Researcher: The site on this DinB family protein from Gemmatimonadota mixes greasy helical surfaces with histidines, charged side chains and loops. A binder has to cover the nonpolar parts without leaving buried polar groups unpartnered.

The target sequence is MYTLPKDPRVTVIARELARVMAEYDAILDALPASAIDAAPEGQWSPVQIIWHLSKVQHWVMRGIEQGAAALPRMATIPPGPSSDRLLESIDRYPIRDRSRKVEAPEGIRPPRGLDLAGERARWKEGRAELLTLLERLGMQLTIVKATHPMFGPLDGWQFALFVARHEERHLDQLRELLASRG

The starting design, a 64-residue minibinder, is MSKIIEKFFKHFLAFLGVYLQLMKSGNKDEDEQVEVMRKELKEQGIDITKEEAKEAIALLEFFF

Structure prediction before any mutation:
């Protein structure tokens, strides 16, 4: 049995995702029990942040699956970005800029009483599913779009990288939360 | 409200992509953001009202 060669761009994305998760793990492994579900009014606790990461990762993955399912059978796949310039393709968007804050809409707030071990496991299970999807699609990610092909500014590579940058945005938030508590 | 939530998650990447472009542009005028979102989504075959666009932007800002 043989498998197709892994696209090096998938390796770049997997490396970014692994780096971000390791930074979270280091913080969460050291977190005292009293801090797991604690936050000032109007802010999310560490476990609520993890819950949110899982939700966003899930919806991005479902969107990539949906876009891939819409691809024509005989699609011509252009070269796309090179692996060494892949991060530039997402970093033009100020995803980590947290200067804007707005009131959260009703009904989408993270619940209270979440179990950190459970939420970390859910997040990691979703990560495995996402990585499996990216490996399966490979270079097809170049032509995966938000809707029918040829429309939308971002492709599957950029949507996958959004997951990493979004998690970094919330890593900044988590660090800020923990620093404010002393 | 429930219709925009269903459309939002059904077309999550389309909403996300438009919102990232709004962030990149730096446009902070709510009415302009709404019209850009409606126009961009209509080009992708997704038709939403002004109120639905306002709600979608709020959802995206919360998600971030």
């Amino acid at each position: 049995m043989y498998t197709l060669p892994k696209d090096p761009r998938v390796t770049v994305i997997a490396r970014e995702l692994a780096r971000v998760m390791a930074e979270y793990d280091a913080i969460l492994d050291a977190l005292p029990a009293s801090a797991i579900d604690a936050a000032p009014e109007g802010q999310w606790s560490p476990v609520q942040i993890i819950w949110h990461l899982s939700k966003v990762q899930h919806w991005v993955m479902r969107g990539i699956e949906q876009g891939a399912a819409a691809l024509p059978r005989m699609a011509t796949i252009p070269p796309g970005p090179s692996s060494d310039r892949l991060l530039e393709s997402i970093d033009r968007y100020p995803i980590r800029d947290r200067s804007r804050k707005v009131e959260a809409p009703e009904g989408i707030r993270p619940p209270r009483g979440l179990d950190l071990a459970g939420e970390r496991a859910r997040w990691k299970e979703g990560r495995a599913e996402l990585l499996t999807l990216l490996e399966r699609l490979g270079m097809q990610l170049t032509i995966v779009k938000a809707t029918h092909p040829m429309f939308g500014p971002l492709d599957g590579w950029q949507f996958a990288l959004f997951v990493a940058r979004h998690e970094e945005r919330h890593l900044d938030q988590l660090r800020e939360l923990l620093a404010s508590r002393g | 409200m429930s219709k925009i939530i269903e459309k939002f998650f059904k077309h999550f990447l389309a909403f996300l992509g438009v919102y990232l472009q709004l962030m990149k542009s730096g446009n902070k005028d709510e009415d302009e953001q709404v019209e850009v979102m409606r126009k961009e989504l209509k080009e992708q075959g997704i038709d939403i009202t002004k109120e639905e666009a306002k709600e979608a932007i709020a959802l995206l800002e919360f998600f971030f």

How does it sit on the site?

Modeller: Every structure and binding change here is a computational prediction, not an observation. The binder's first two helices lie against target residues including Trp59, Val60, Phe159 and Phe162. Its third helix touches Thr147, its fourth meets the loop around Pro105, and its C-terminal end reaches His52, His166, Arg169 and His170. This design is the current lead.

Researcher: Were the binder to carry Q21A/M23L/F64L, how would it fare against the current lead?

Modeller: Likely on par, so the lead stays. In helix 2, Ala21 touches the target's Phe151 where Gln21 touched Pro153, and Leu23 takes over the methionine's contact with Pro94. The terminal Leu64 keeps its backbone hydrogen bonds to the target's Arg169 and His170 and its contact with Phe162, while exchanging packing on Arg169 for Val56 and His166. Gains and losses may cancel.

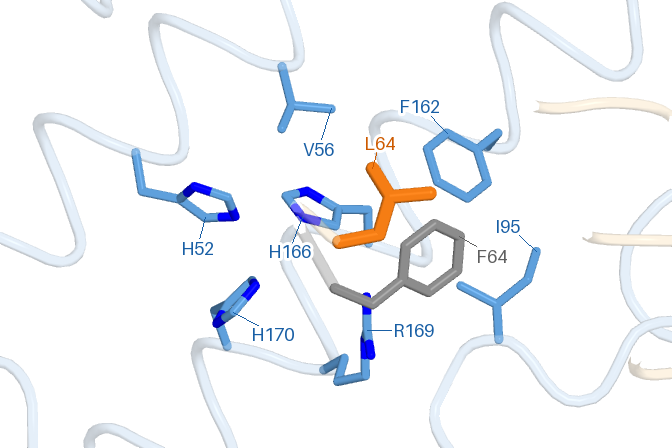
F64L near target Val56, Phe162, His166, Arg169 and His170, with the old side chain gray, the new one orange and target residues blue. Throughout, dashed lines are the polar contacts of just the one model drawn; the text follows the consensus of the predictions, so the two can differ.

Researcher: Does F12G bind more tightly or more loosely?

Modeller: Far more loosely, by prediction. Phe12 in helix 2 covers the target's Trp59 and Val60, whereas glycine only grazes Trp59. The binder's Phe8 and Leu16 pick up contact with that tryptophan but apparently cannot replace the ring. Glycine may also weaken the helix.

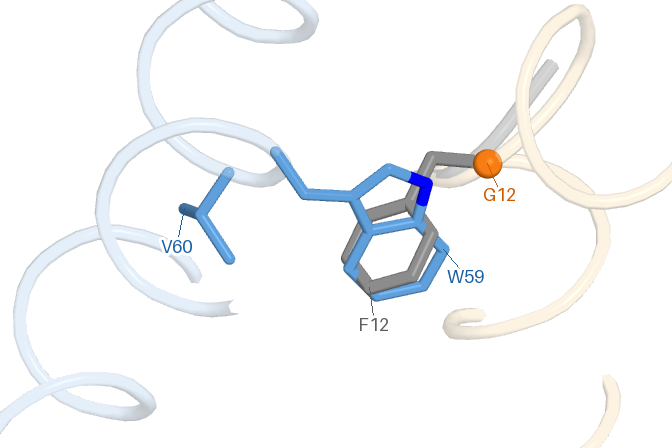
F12G beside target Trp59 and Val60.

Researcher: Summarise the binding consequence of K10I/L13K/F64Q.

Modeller: Greatly reduced binding is predicted, with no reliable placement on the target. In the lead, the backbone of Lys10 in helix 1 bonds to the target's Gln66, Phe64 rests on Phe162 and Arg169, and Leu13 in helix 2 nestles among Val60, Gly63, Ile64, Ala146 and Phe159. Burying lysine in that nonpolar pocket is a plausible cause, though the changes cannot be separated.

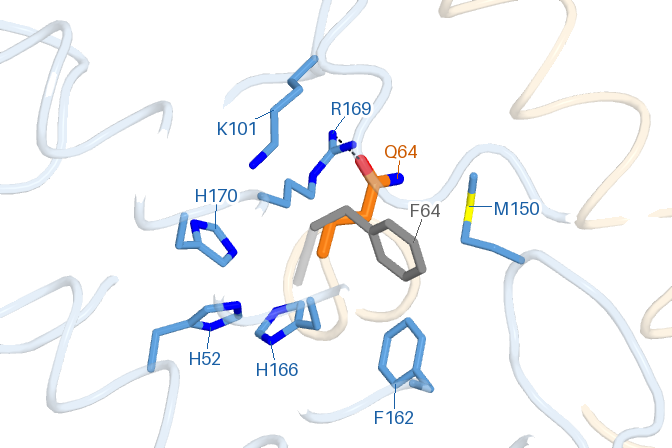
F64Q near target His52, Phe162, His166, Arg169 and His170.

Researcher: How would H11L/N27Q/E61Y fare?

Modeller: Probably level with the lead. Binder loop position 11 has no lasting target contact either way, and loop position 27 loses only a faint touch on Arg100. In helix 4, Tyr61 still lies against the target's Val102 but gives up the glutamate's salt bridge to Arg100. That charge pair therefore seems dispensable, unless new packing between the binder's Tyr19 and the target's Phe162 compensates.

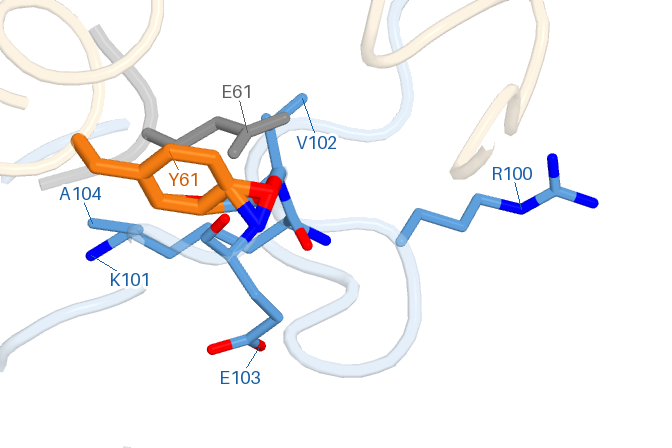
E61Y beside target Arg100, Lys101 and Val102.

Researcher: Is A14S/K24E/F62D tighter or looser?

Modeller: Neither; it is expected to bind about as well. In helix 2, Ser14 hydrogen-bonds to the target's Thr147, which alanine hardly reached, and Glu24 turns a like-charge encounter with Arg92 into a salt bridge. In helix 4, Asp62 retains the target's Ala104, Pro105 and Ile108 but loses the phenylalanine's contacts with Trp44 and Arg109. The new polar pairs may merely repay the cost of shedding water, or offset the lost packing.

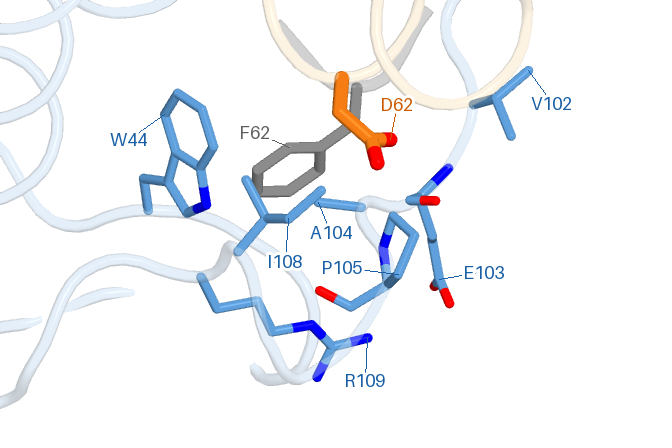
F62D near target Trp44, Ala104, Pro105, Ile108 and Arg109.

Researcher: What follows from F9W/L13F/F62Y?

Modeller: Sharply reduced binding, in the model. Trp9 in helix 1 still meets the target's Trp59. Phe13 keeps most of the leucine's neighbours, trading Ala146 for Lys145, and Tyr62 leaves Arg109 but hydrogen-bonds to the backbone of Ile108. These contacts do not explain so large a drop. Every change adds bulk, so crowding is possible.

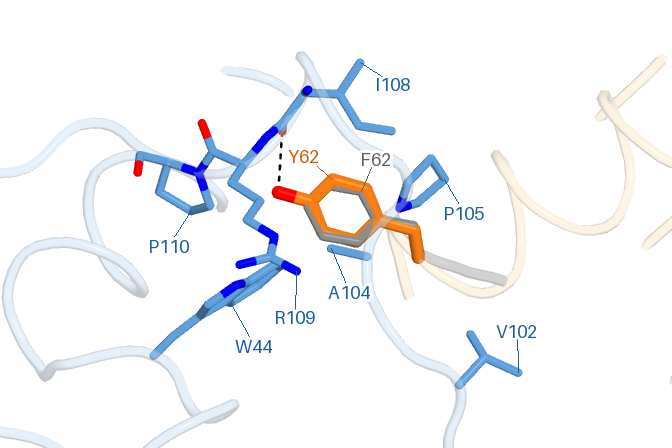
F62Y near target Trp44, Pro105, Ile108 and Arg109.

Researcher: Were the binder to carry Q44N, how would it compare?

Modeller: Likely about equal. Gln44 in helix 3 both touches and hydrogen-bonds to the target's Thr147. The shorter asparagine keeps only the touch, suggesting that the bond contributes little.

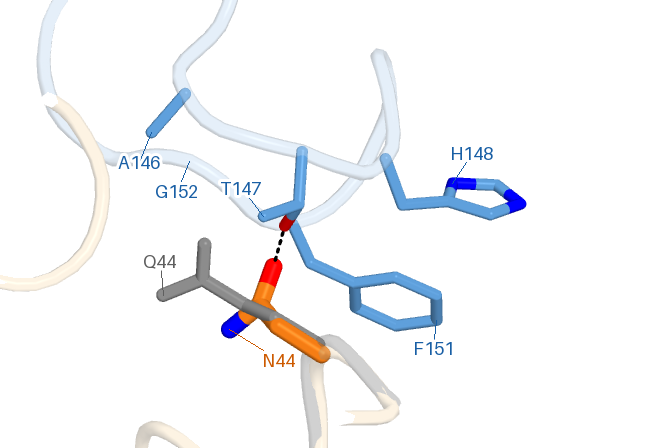
Q44N beside target Ala146 and Thr147.

Researcher: Does F9Y tighten or loosen binding?

Modeller: Neither, according to the prediction. Tyrosine lies against the target's Trp59 just as phenylalanine does. The aromatic contact survives, and the added hydroxyl gains no evident partner.

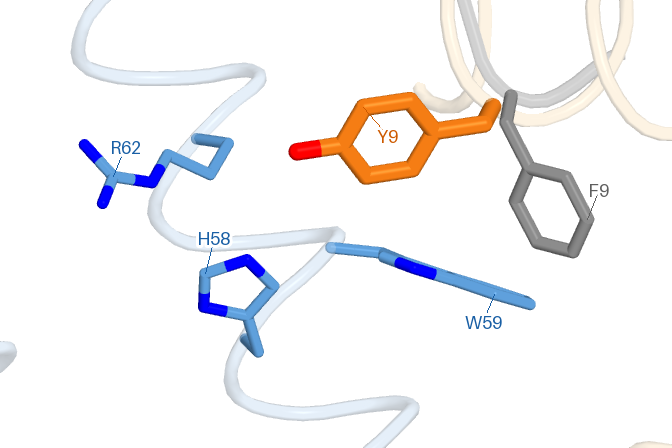
F9Y near target His58, Trp59 and Arg62.

Researcher: Summarise the effect of F12L.

Modeller: Reduced binding is expected, though the drop is smaller than with glycine. Leucine still reaches the target's Trp59 and Val60, but probably covers them less well than a broad, flat ring. The binder's Phe64 also shifts toward Val56, losing its packing on Arg169 and its backbone bond to His170.

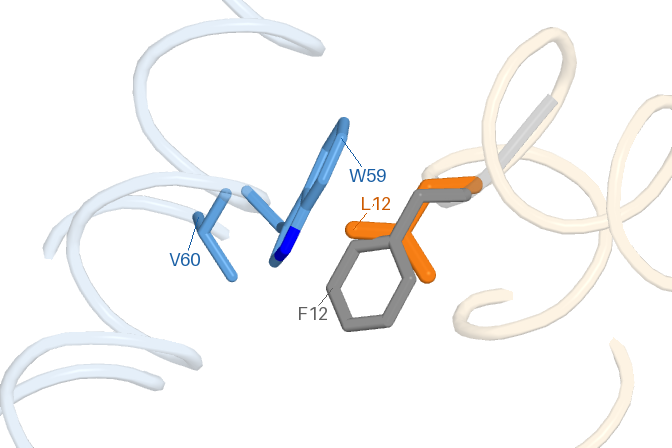
F12L against target Trp59 and Val60.

Researcher: How would the lead fare with G17S?

Modeller: Likely much the same. Gly17 in helix 2 scarcely reaches the target's Leu154 and Phe159, while serine makes contact with both. There seems to be room for a small side chain, but a polar one may earn little against these greasy neighbours.

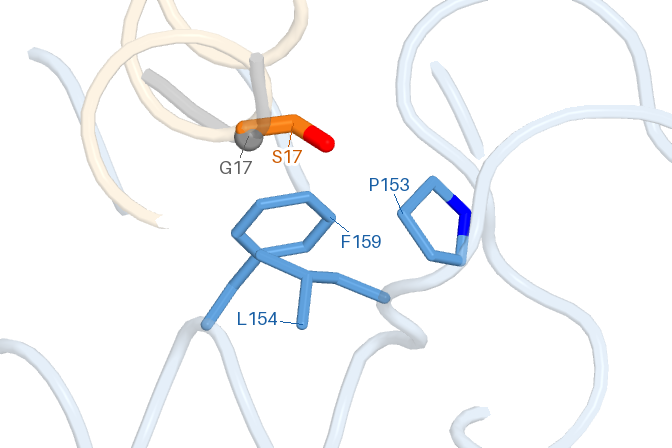
G17S near target Pro153, Leu154 and Phe159.

Researcher: Does F9V/L16W/L59Y hold the target more tightly or more loosely?

Modeller: Much more loosely in the prediction, which finds no dependable bound arrangement. Val9 removes a ring from the target's Trp59. Trp16 puts a large side chain in helix 2 where leucine fits against Phe159 and Phe162, and Tyr59 enlarges the helix 4 residue facing Pro105 and Ile108. Lost packing, crowding or both could be responsible.

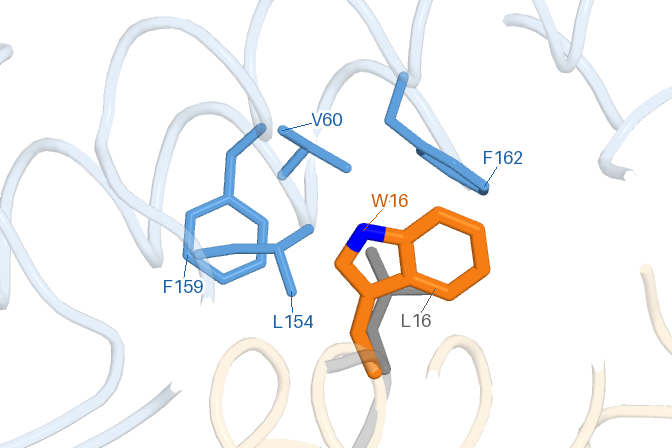
L16W, laid onto the earlier design's pose, near target Val60, Leu154, Phe159 and Phe162.

Researcher: What is the consequence of F12S?

Modeller: Greatly weakened binding is predicted, and the binder cannot be placed with confidence. Serine is small and polar, a poor cover for the target's Trp59 and Val60. Taken with glycine and leucine, it suggests that this position needs a large hydrophobic surface.

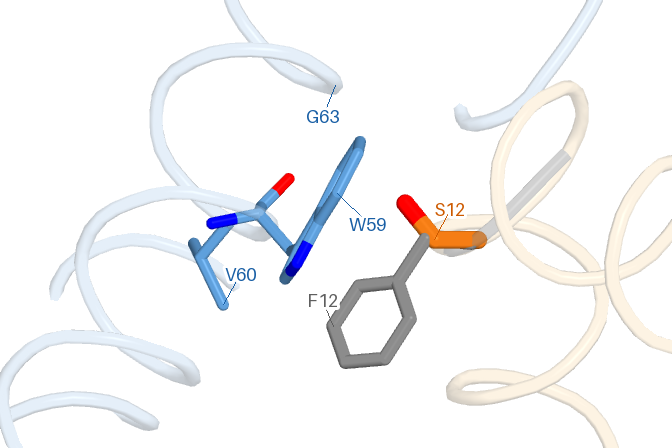
F12S, laid onto the earlier design's pose, near target Trp59, Val60 and Gly63.

Researcher: Were the binder to carry F9K/F12L/F64W, how would it do?

Modeller: Likely far worse, with no trustworthy bound structure. Both phenylalanines against the target's Trp59 are gone, one replaced by a charged residue, and the terminal side chain by Phe162 and Arg169 grows. F12L alone is already unfavorable. The other changes presumably add to the damage, in unknown shares.

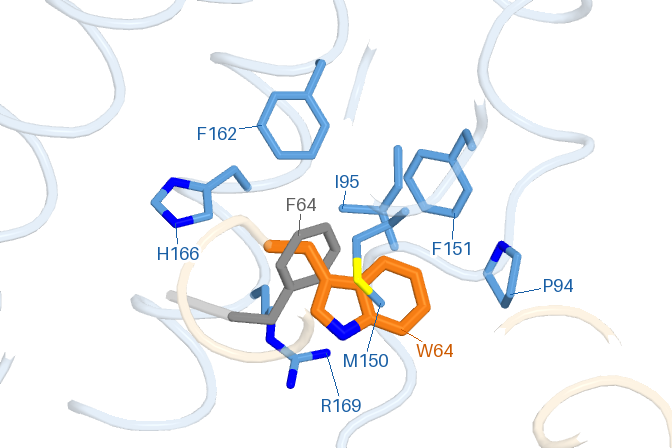
F64W near target Ile95, Phe162, His166 and Arg169.

Researcher: Is V18I/L22I/F64L tighter or looser than the current lead?

Modeller: Tighter, as modelled, so this mutant becomes the current lead. Helix 2 positions 18 and 22 have no consistent target contact before or after. Leu64 keeps the target's Phe162 and packs against Val56 and His166 instead of Arg169. Its backbone now bonds to His166 as well as Arg169 and His170, while the binder's Phe63 loses its bond to His166. Leucine may seat the terminus better, but F64L also appears in the neutral Q21A/M23L/F64L mutant, so the isoleucines could matter through the binder's own packing.

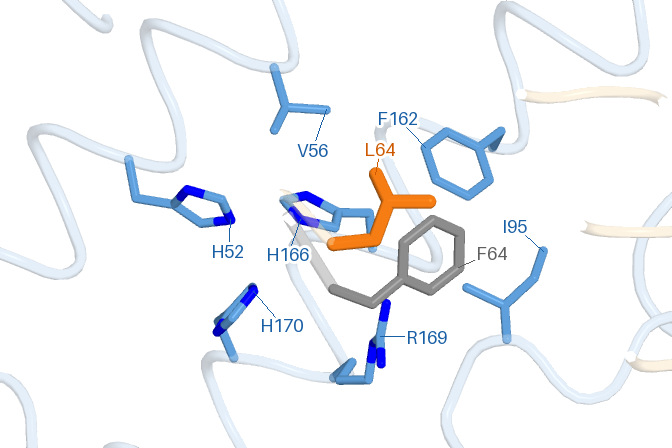
F64L near target Val56, Phe162, His166, Arg169 and His170.

Researcher: Summarise what F9M/L13Y/N27W does to that lead.

Modeller: The prediction is strongly reduced binding, without a credible docked position. Met9 removes the ring facing the target's Trp59, Trp27 adds bulk to a binder loop, and Tyr13 brings a large ring and a hydroxyl to the pocket by Val60, Gly63, Ile64 and Phe159. Every mutant replacing Leu13 so far does badly, which hints at a close fit, although each carries other changes.

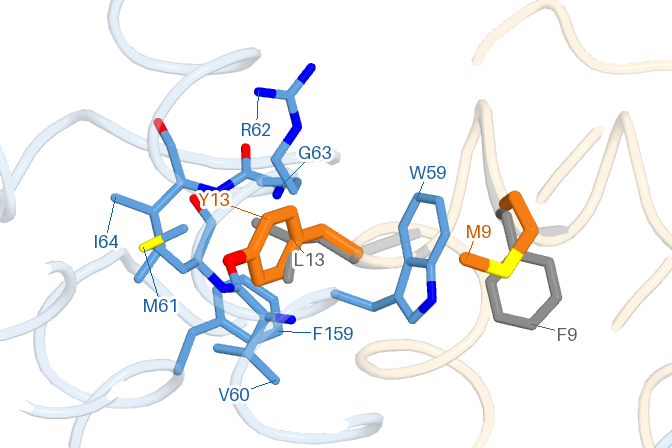
L13Y and F9M, laid onto the earlier design's pose, near target Trp59, Val60, Gly63, Ile64 and Phe159.

Researcher: How would the current lead fare with F62G?

Modeller: Likely better, and the change is kept. Phe62 packs against the target's Trp44, Ala104, Pro105, Ile108 and Arg109. Glycine gives that up and makes a backbone hydrogen bond to Lys101. The binder's Glu61 also pairs backbone to backbone with Val102, and the backbone of Asn27 bonds to Arg100. Glycine's small size and flexibility may let the chain settle against this target loop. The mutants with aspartate or tyrosine here show no such bonds.

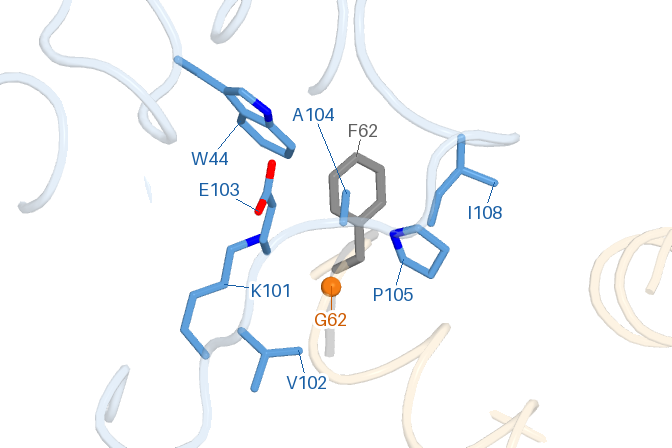
F62G near target Trp44, Lys101, Val102, Pro105 and Ile108.

Researcher: Which design is best overall?

Modeller: The one carrying V18I/L22I/F62G/F64L. It is predicted to bind far better than the starting design, with a confidently modelled interface.

Its sequence is MSKIIEKFFKHFLAFLGIYLQIMKSGNKDEDEQVEVMRKELKEQGIDITKEEAKEAIALLEGFL

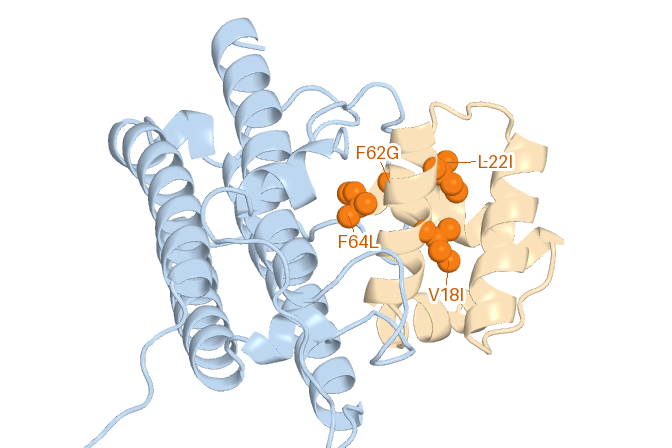
The whole final complex, with the target pale blue, the binder pale orange and the side chains that differ from the start as orange spheres.

Researcher: What does this target want from a binder?

Modeller: The predictions favor a well-fitted hydrophobic face. The clearest case is phenylalanine at binder position 12, over the target's Trp59 and Val60. Phenylalanine or tyrosine suits position 9 against the same tryptophan. Leucines at 13 and 16, by the target's Phe159, look worth keeping, though that evidence comes from combined changes.

At the C-terminal end, they favor backbone hydrogen bonding. Glycine at 62 lets the binder meet the target's Lys101 and Val102, Phe63 sits against His52 and Val56, and Leu64, carried with Ile18 and Ile22, presents its backbone to His166, Arg169 and His170.

Changing polar side-chain contacts at binder positions 14, 24, 44 and 61 brings little predicted difference in the mutants examined. What to avoid is a smaller or polar residue at 12 and, less certainly, loss of the ring at 9, charge at 13, or extra bulk at 13 and 16.